# Mutations in an antibody Fv against TusB

The starting design was an antibody Fv modelled against the sulfurtransferase complex subunit TusB.

Target sequence: MKEATLFLIQAPYLHIEKIWSDLTQMAQANDHIVVMSDAVLGINHMIIETYPNLYCLESDSALLSDDLKTRVKCIDYAQFAQLALQFKRCISLK

Starting design: VH: QVQLQESGPGLVKPSQTLSLTCSFSGFSLDDFLVDLGWIRQPSGKGLEWLAYIEYNDRKLYNPSLKSRLTISKDTSKNQVSLKITSVTAADTAVYFCARDENQIILYWGQGTLVTVSS VL: DIQMTQSTSSLSASVGDRVTITCRASQRIGIFLAWYQQKPGKAVKLLIYYVNNLQSGVPSRFSGSGSGTDYTLTISSLQQEDFATYFCQQGLRYPYTFGQGTKLEIK

Modelled complex:
């Protein structure tokens, strides 16, 4: 199991800034982050350069611009389950 | 227990196609979110990234070698292959296969020497 | 393409020395910097990823630092097994690019 933390974040449109502010106060570069729902709209180039281990669900991938898809891994539920099993510690933020 | 093993022709004549195969053990090519590919090193020189096949089957190539490269995956054999067409002496190098995780080249093969000579 | 420059191609040192190897990127690469060790006849070994994260099994005498375009690998007390060639590599943008290497030799 990995020593890093797996973060699960999601937010409705109006809370995008808050969820990312909360995440950036807690997460380190080596942590892994699964971004769900409208929180995906908060991913930008600064986020990509700060957090190299970013994922979104395939069901949310339409919210992600094509240039960011090279950095954010779009995963299905089976891949998400496999990812989650690698971590000793998971933190959910809403 | 992840192991990567390169297999190559050793010697190739100029203008021919160089074919390389990497066999993987300790994981299936469908497992985990990894990118697989090739890096080379000419004798006494630096490392040159060549090509990856990504976790979602997207293929990425070093633009400096343009259309001479073809990467492919054979999941049933647990293998990734690289072809380089129209080789010259400049293609003489040790060829490494690699496994990349989240922009980190975590595992490297031992390397296989390919010499291009008439 | 992002060029990676290791200005020192060869460095002589003695066992016990503190050694610093530098690497410069032609543009900002942020945290996407790794260090590798290469010895003749051996597979290339990852030492440090994301600038300063030590790979599992790598001795704690190895450390990394830097930001933006300027990065450093430090060996705090050189051991016999550390004589090798060291490469930096950027992973921000394809194609990945490597420094030309710094060969660390016995003085």
């Amino acid at each position: 199991m990995k020593e890093a933390t797996l973060f699960l974040i999601q937010a409705p449109y109006l809370h995008i800034e808050k969820i990312w502010s909360d995440l950036t106060q807690m997460a380190q570069a080596n942590d892994h982050i699964v971004v769900m729902s409208d929180a995906v709209l908060g991913i930008n180039h600064m986020i990509i350069e700060t957090y190299p281990n970013l994922y979104c669900l395939e069901s949310d991938s339409a919210l992600l611009s094509d240039d960011l898809k090279t950095r954010v891994k779009c995963i299905d539920y089976a891949q998400f389950a496999q990812l989650a099993l690698q971590f000793k510690r998971c933190i959910s933020l809403k | 227990q992840v192991q990567l093993q390169e297999s190559g022709p050793g010697l190739v004549k100029p203008s021919q196609t160089l074919s390389l195969t990497c066999s993987f053990s300790g994981f299936s090519l469908d497992d985990f979110l990894v990118d697989l590919g090739w890096i080379r090193q000419p004798s006494g020189k630096g490392l040159e990234w060549l090509a990856y096949i990504e976790y979602n089957d997207r293929k990425l190539y070093n633009p400096s070698l343009k259309s001479r490269l073809t990467i492919s995956k054979d999941t049933s054999k647990n293998q990734v292959s690289l072809k380089i067409t129209s080789v010259t002496a400049a293609d003489t190098a040790v060829y490494f296969c690699a496994r990349d995780e989240n922009q980190i080249i975590l595992y490297w093969g031992q390397g296989t020497l390919v010499t291009v000579s008439s | 393409d992002i060029q990676m420059t290791q200005s020192t191609s060869s460095l002589s040192a003695s066992v016990g020395d503190r050694v610093t190897i530098t690497c410069r990127a032609s543009q900002r690469i942020g945290i996407f910097l790794a260090w590798y060790q290469q010895k003749p006849g051996k597979a290339v070994k990852l030492l440090i990823y994301y600038v300063n994260n030590l790979q599992s099994g790598v001795p704690s005498r190895f450390s990394g630092s830097g930001s933006g375009t300027d990065y450093t690998l430090t060996i705090s007390s050189l051991q016999q097994e550390d004589f090798a060639t060291y490469f930096c590599q950027q992973g921000l943008r394809y194609p990945y690019t490597f420094g030309q290497g710094t060969k660390l030799e016995i003085k």

Every structure was computed, and every statement about binding comes from a prediction rather than a measurement. Numbering runs sequentially along each chain.

The heavy chain covered the target's strands. Heavy L33 rested against target Y55, I75 and Q79, while heavy Y55 lay along target K73 and hydrogen-bonded to the C74 backbone. Heavy R58 touched target T70, and heavy N102 bonded to target N53 and Y55.

Light I31, F32 and Y50 gathered around target P52, in a loop. Light F32 also reached target E49, light Y50 hydrogen-bonded to target N53, and the light L92 backbone bonded to target R71.

## Round 1: light N53Q

Light N53Q, in CDR-L2, was predicted to be neutral. Asparagine had grazed target N30, whereas the longer glutamine leaned on it and formed a hydrogen bond. This brought no evident gain, and the starting design remained the current lead.

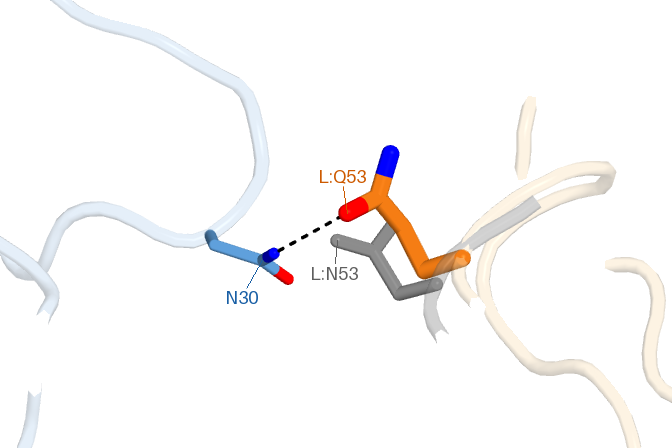
Light N53Q beside target N30, with the old side chain gray, the new one orange and target residues blue. The close-ups each come from a single predicted structure, whose polar contacts are dashed; the discussion ignores those that don't recur across predictions.

## Round 2: heavy L33E

With heavy L33E, in CDR-H1, predicted binding was far weaker. Leucine had fitted against target Y55, I75 and Q79, but the variant could not be placed reliably. Burying a charge on that largely nonpolar patch was probably costly.

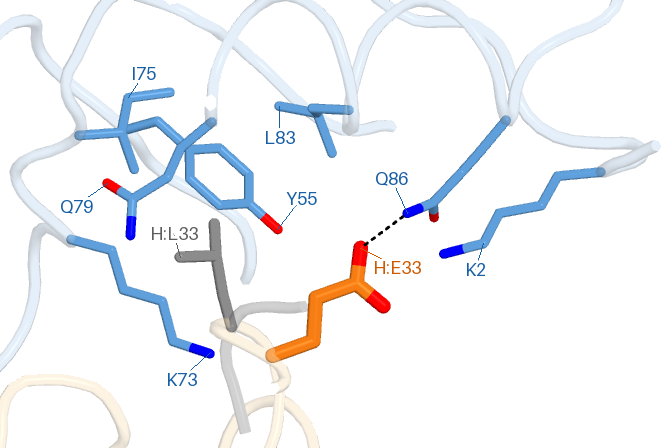
Heavy L33E with target Y55, K73, I75 and Q79.

## Round 3: heavy L33D

Heavy L33D also ranked far lower than the current lead, and its position on the target was uncertain. Aspartate carries the same charge with less reach, so it presumably replaced leucine's hydrophobic contacts just as poorly.

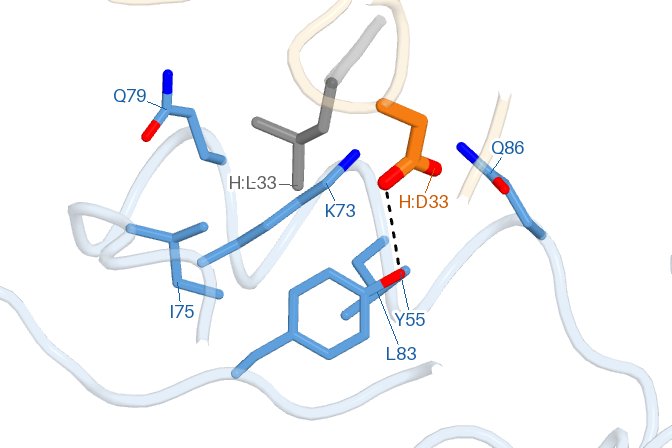
Heavy L33D with target Y55, I75, Q79 and L83.

## Round 4: heavy L33Y

Heavy L33Y underperformed badly in silico, again without a dependable model of the complex. Because tyrosine is uncharged, the result suggested that size and shape mattered here too.

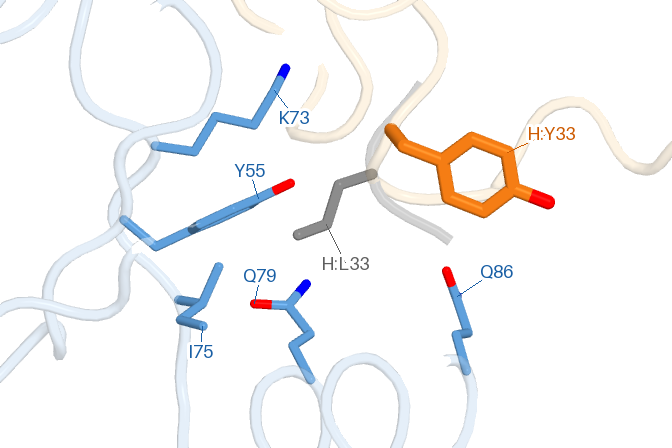
Heavy L33Y with target Y55, K73, I75 and Q79.

## Round 5: heavy Y55D and heavy Q103T

Together, heavy Y55D in CDR-H2 and heavy Q103T in CDR-H3 were predicted to be strongly deleterious. No trustworthy arrangement emerged. The tyrosine had engaged target K73 and C74, while the glutamine only brushed target R71, making tyrosine's loss the likelier, though unproven, cause.

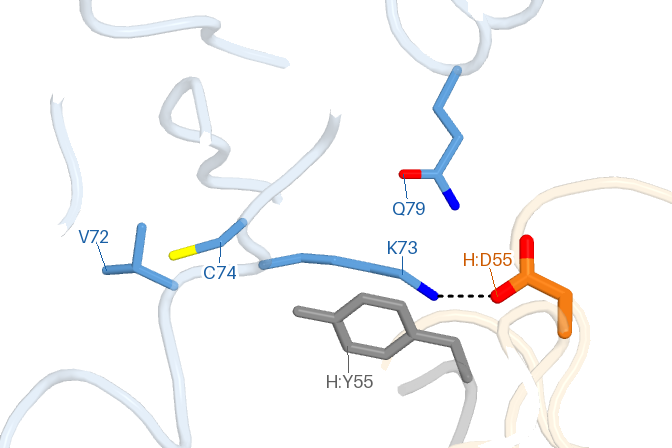
Heavy Y55D with target V72, K73 and C74.

## Round 6: light N53S

Light N53S left predicted binding about the same and was not kept. Serine, like asparagine, only skimmed target N30. Heavy R58 lost contact with target T70 at no apparent cost.

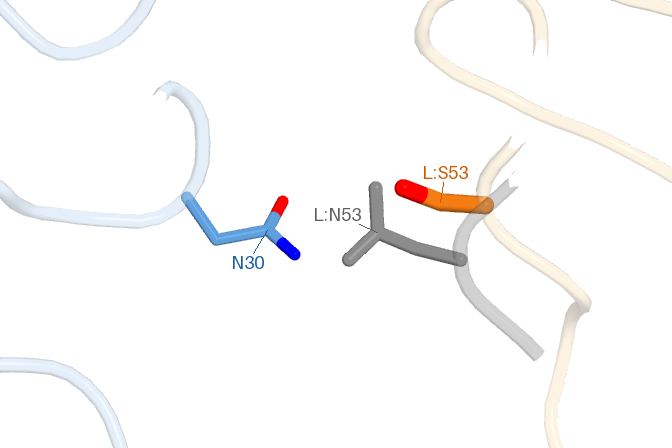
Light N53S beside target N30.

## Round 7: heavy E54R

Heavy E54R, in CDR-H2, outperformed the starting design in silico and became the current lead. Glutamate had made no lasting contact, whereas arginine, a long hydrogen-bond donor, reached the backbone of target T70 as heavy R58 left that residue.

Heavy N102 and the heavy L33 backbone gained hydrogen bonds to target K73, and heavy F32 met target Q82. The benefit may therefore have included a better seating of neighbouring loops.

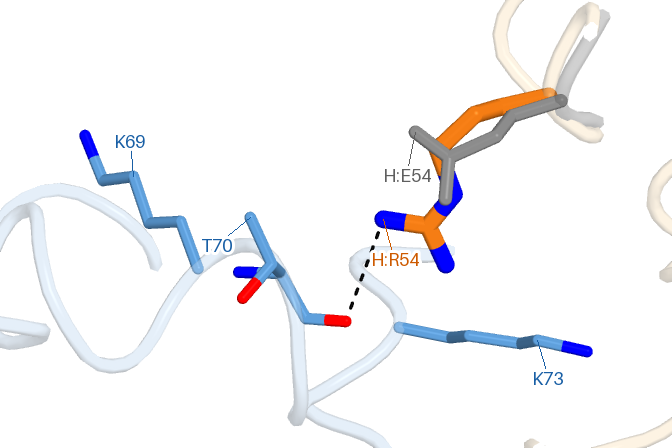
Heavy E54R with target K69, T70 and K73.

## Round 8: heavy Y55E and light N53Y

Combining heavy Y55E with light N53Y made predicted binding much weaker. Glutamate gave up tyrosine's packing against target K73 and its bond to the C74 backbone, and heavy L33 lost its bond to target K73. Light Y53 exchanged a hydrogen bond to target N30 for packing. The heavy-chain losses looked more serious, but the mutations were not separated.

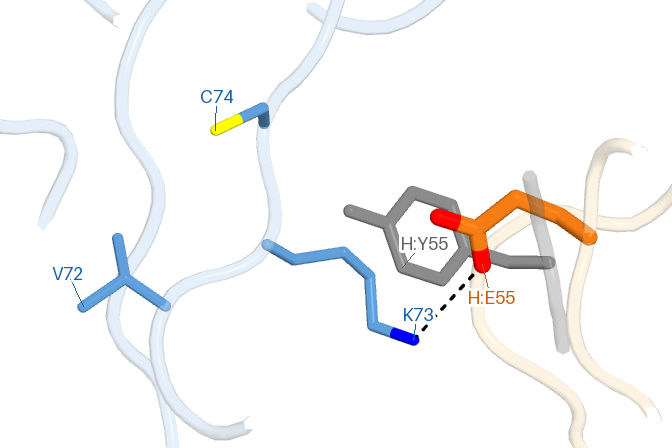
Heavy Y55E with target V72, K73 and C74.

## Round 9: heavy L33F

Heavy L33F ranked far lower than the current lead. Phenylalanine kept contact with target Y55 and I75 and added K73, Q79 and L83. However, target K73 lost its hydrogen bonds to heavy N102 and the backbone of heavy position 33, and sat near the similarly positive heavy R54. The ring seemingly bought extra contact by disturbing its polar surroundings.

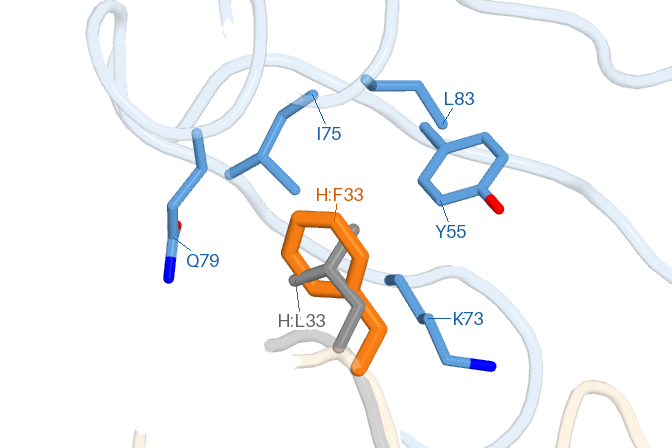
Heavy L33F with target Y55, K73, I75, Q79 and L83.

## Round 10: heavy Y55Q and light L92E

Heavy Y55Q with light L92E, in CDR-L3, was predicted to be highly deleterious. The leucine had only grazed target R71, while the tyrosine had held target K73 and C74. The variant's placement was too uncertain to reveal new contacts or apportion blame.

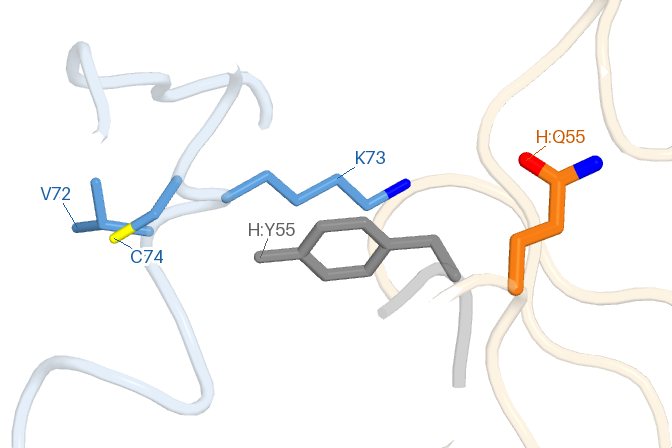
Heavy Y55Q, laid onto the earlier design's pose, with target V72, K73 and C74.

## Round 11: light I31V

Predicted binding was stronger with light I31V, in CDR-L1, and the mutation was carried forward. In the preceding lead, isoleucine had merely brushed target A29, E49 and T50. Valine nestled against target A29, T50 and P52 and made a backbone-to-backbone hydrogen bond with E49, while light Y50 gained contact with target N30. Being one carbon smaller probably let the loop settle closer.

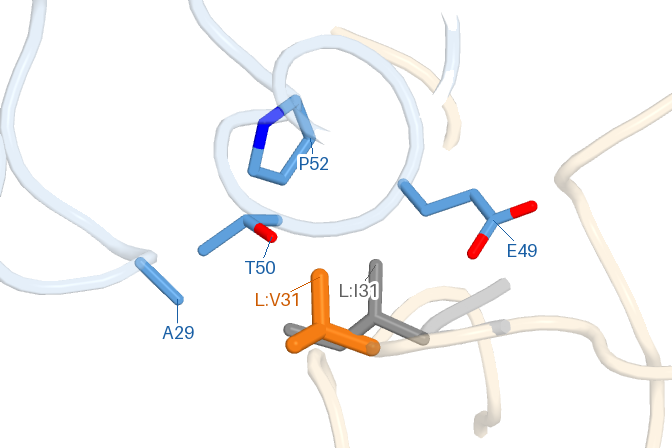
Light I31V with target A29, E49, T50 and P52.

## Round 12: heavy Y55S and light L92D

The pair heavy Y55S and light L92D greatly underperformed the current lead in silico. Aspartate lost leucine's contact with target E49 but kept the backbone bond to target R71 and added a salt bridge there. Serine made no stable contact, and heavy L33 lost its bond to target K73 and its packing against I75. These losses apparently outweighed any value in the salt bridge.

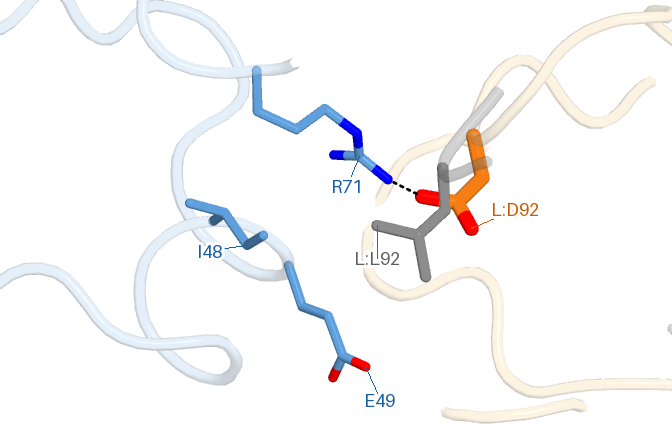
Light L92D with target I48, E49 and R71.

## Round 13: heavy N102G and heavy Q103Y

Heavy N102G with heavy Q103Y was predicted to be beneficial, and both entered the current lead. Glycine surrendered asparagine's hydrogen bonds to target N53, Y55 and K73. Tyrosine, replacing a loosely engaged glutamine, lay against target P52 and R71 and bonded to the T70 and R71 backbones. The ring may have supplied the gain while glycine gave it room, but neither was tested alone.

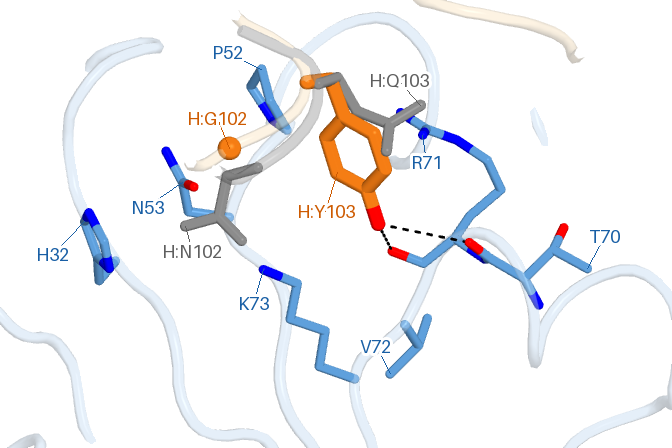
Heavy N102G and Q103Y with target P52, N53, T70, R71 and K73.

## Round 14: light F32Y

Light F32Y, in CDR-L1, ranked about level with the current lead and was not retained. The ring stayed against target I48, E49 and P52, gaining a hydrogen bond to the I48 backbone but losing contact with R71. The two effects may have cancelled.

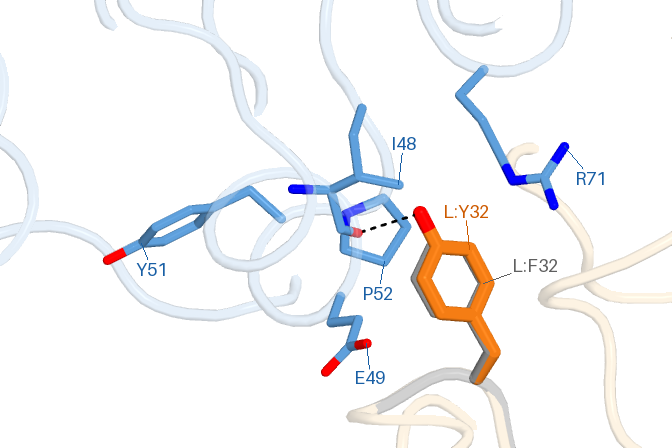
Light F32Y with target I48, E49, P52 and R71.

## Round 15: light F32L and light G91S

Light F32L with light G91S, in CDR-L3, was predicted to be neutral, so the current lead stood. Leucine preserved the ring's contacts except target I48, which light L92 picked up. Serine's backbone bonded to target R71, which glycine had only skimmed, while heavy R54 lost its bond to target T70. Contacts seemed redistributed rather than improved.

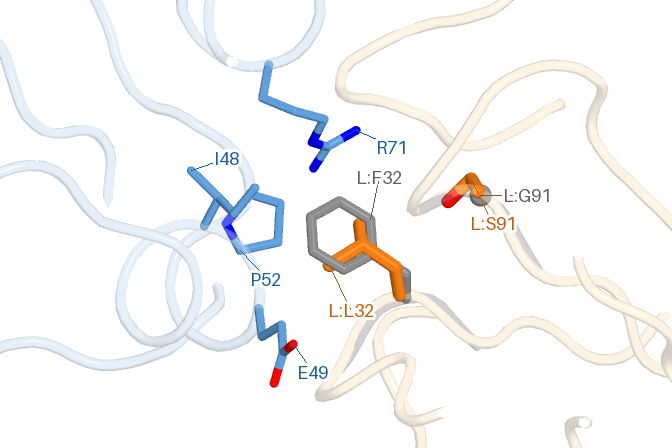
Light F32L and G91S with target I48, E49, P52 and R71.

## Round 16: heavy Y103N and light I29H

Predicted binding was weaker with heavy Y103N and light I29H. Asparagine hydrogen-bonded to target R71 but lacked tyrosine's packing and its bond to target T70. In CDR-L1, histidine lost isoleucine's faint contact with target E49, and light F32 left target I48. This was consistent with a useful ring at heavy 103, without isolating it.

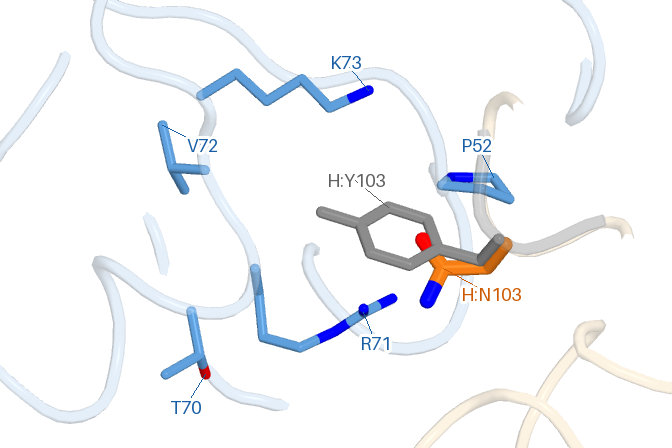
Heavy Y103N with target P52, T70 and R71.

## Round 17: heavy Y55Q and light G30Y

Heavy Y55Q with light G30Y ranked far lower than the current lead. The new CDR-L1 tyrosine leaned on target E49, which glycine had hardly reached, but glutamine held neither target K73 nor C74. As in round 12, heavy L33 lost its bond to target K73 and its contact with I75, suggesting that heavy Y55 helped position it.

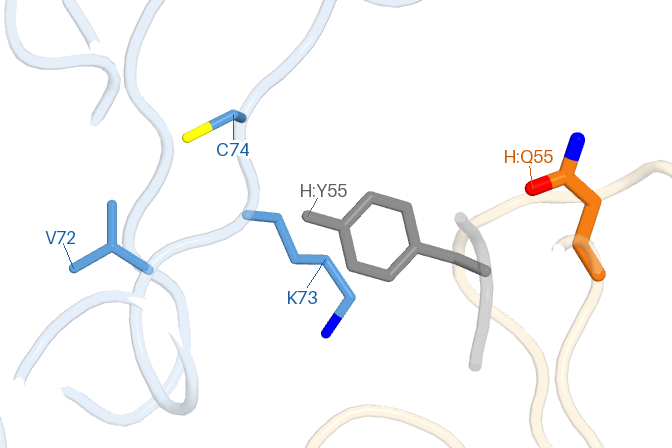
Heavy Y55Q with target V72, K73 and C74.

## The final design: heavy E54R, N102G and Q103Y with light I31V

The best design was the lead from round 13. It ranked far higher than the start, and its interface was predicted with confidence.

Final design: VH: QVQLQESGPGLVKPSQTLSLTCSFSGFSLDDFLVDLGWIRQPSGKGLEWLAYIRYNDRKLYNPSLKSRLTISKDTSKNQVSLKITSVTAADTAVYFCARDEGYIILYWGQGTLVTVSS VL: DIQMTQSTSSLSASVGDRVTITCRASQRIGVFLAWYQQKPGKAVKLLIYYVNNLQSGVPSRFSGSGSGTDYTLTISSLQQEDFATYFCQQGLRYPYTFGQGTKLEIK

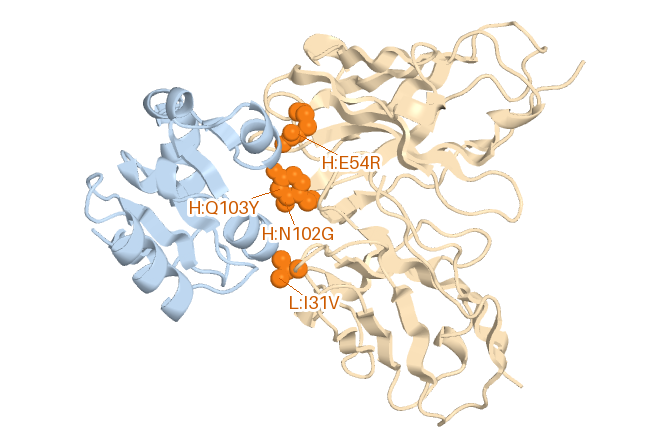
The final complex, with the target pale blue, the binder pale orange and side chains that differ from the start as orange spheres.

## What TusB wants from a binder

Along the target's strands, the predictions favor leucine at heavy 33, against target Y55 and I75, and tyrosine at heavy 55, against target K73 and C74. Nearby, they favor arginine at heavy 54 and the glycine–tyrosine pair at heavy 102 and 103, engaging the target backbone around T70 and R71.

Around target P52, they favor a compact valine at light 31 and a sizeable hydrophobic or aromatic side chain at light 32. Light Y50 and heavy F32 also lined the modelled interface but were never varied, while light 53 tolerated glutamine or serine.

The predictions argue against acidic or aromatic residues at heavy 33. They also discourage replacing heavy Y55 with smaller polar or acidic residues, although those variants always carried a second mutation. Added packing or a salt bridge did not rescue designs that disturbed the hydrogen bonds around target K73 and C74.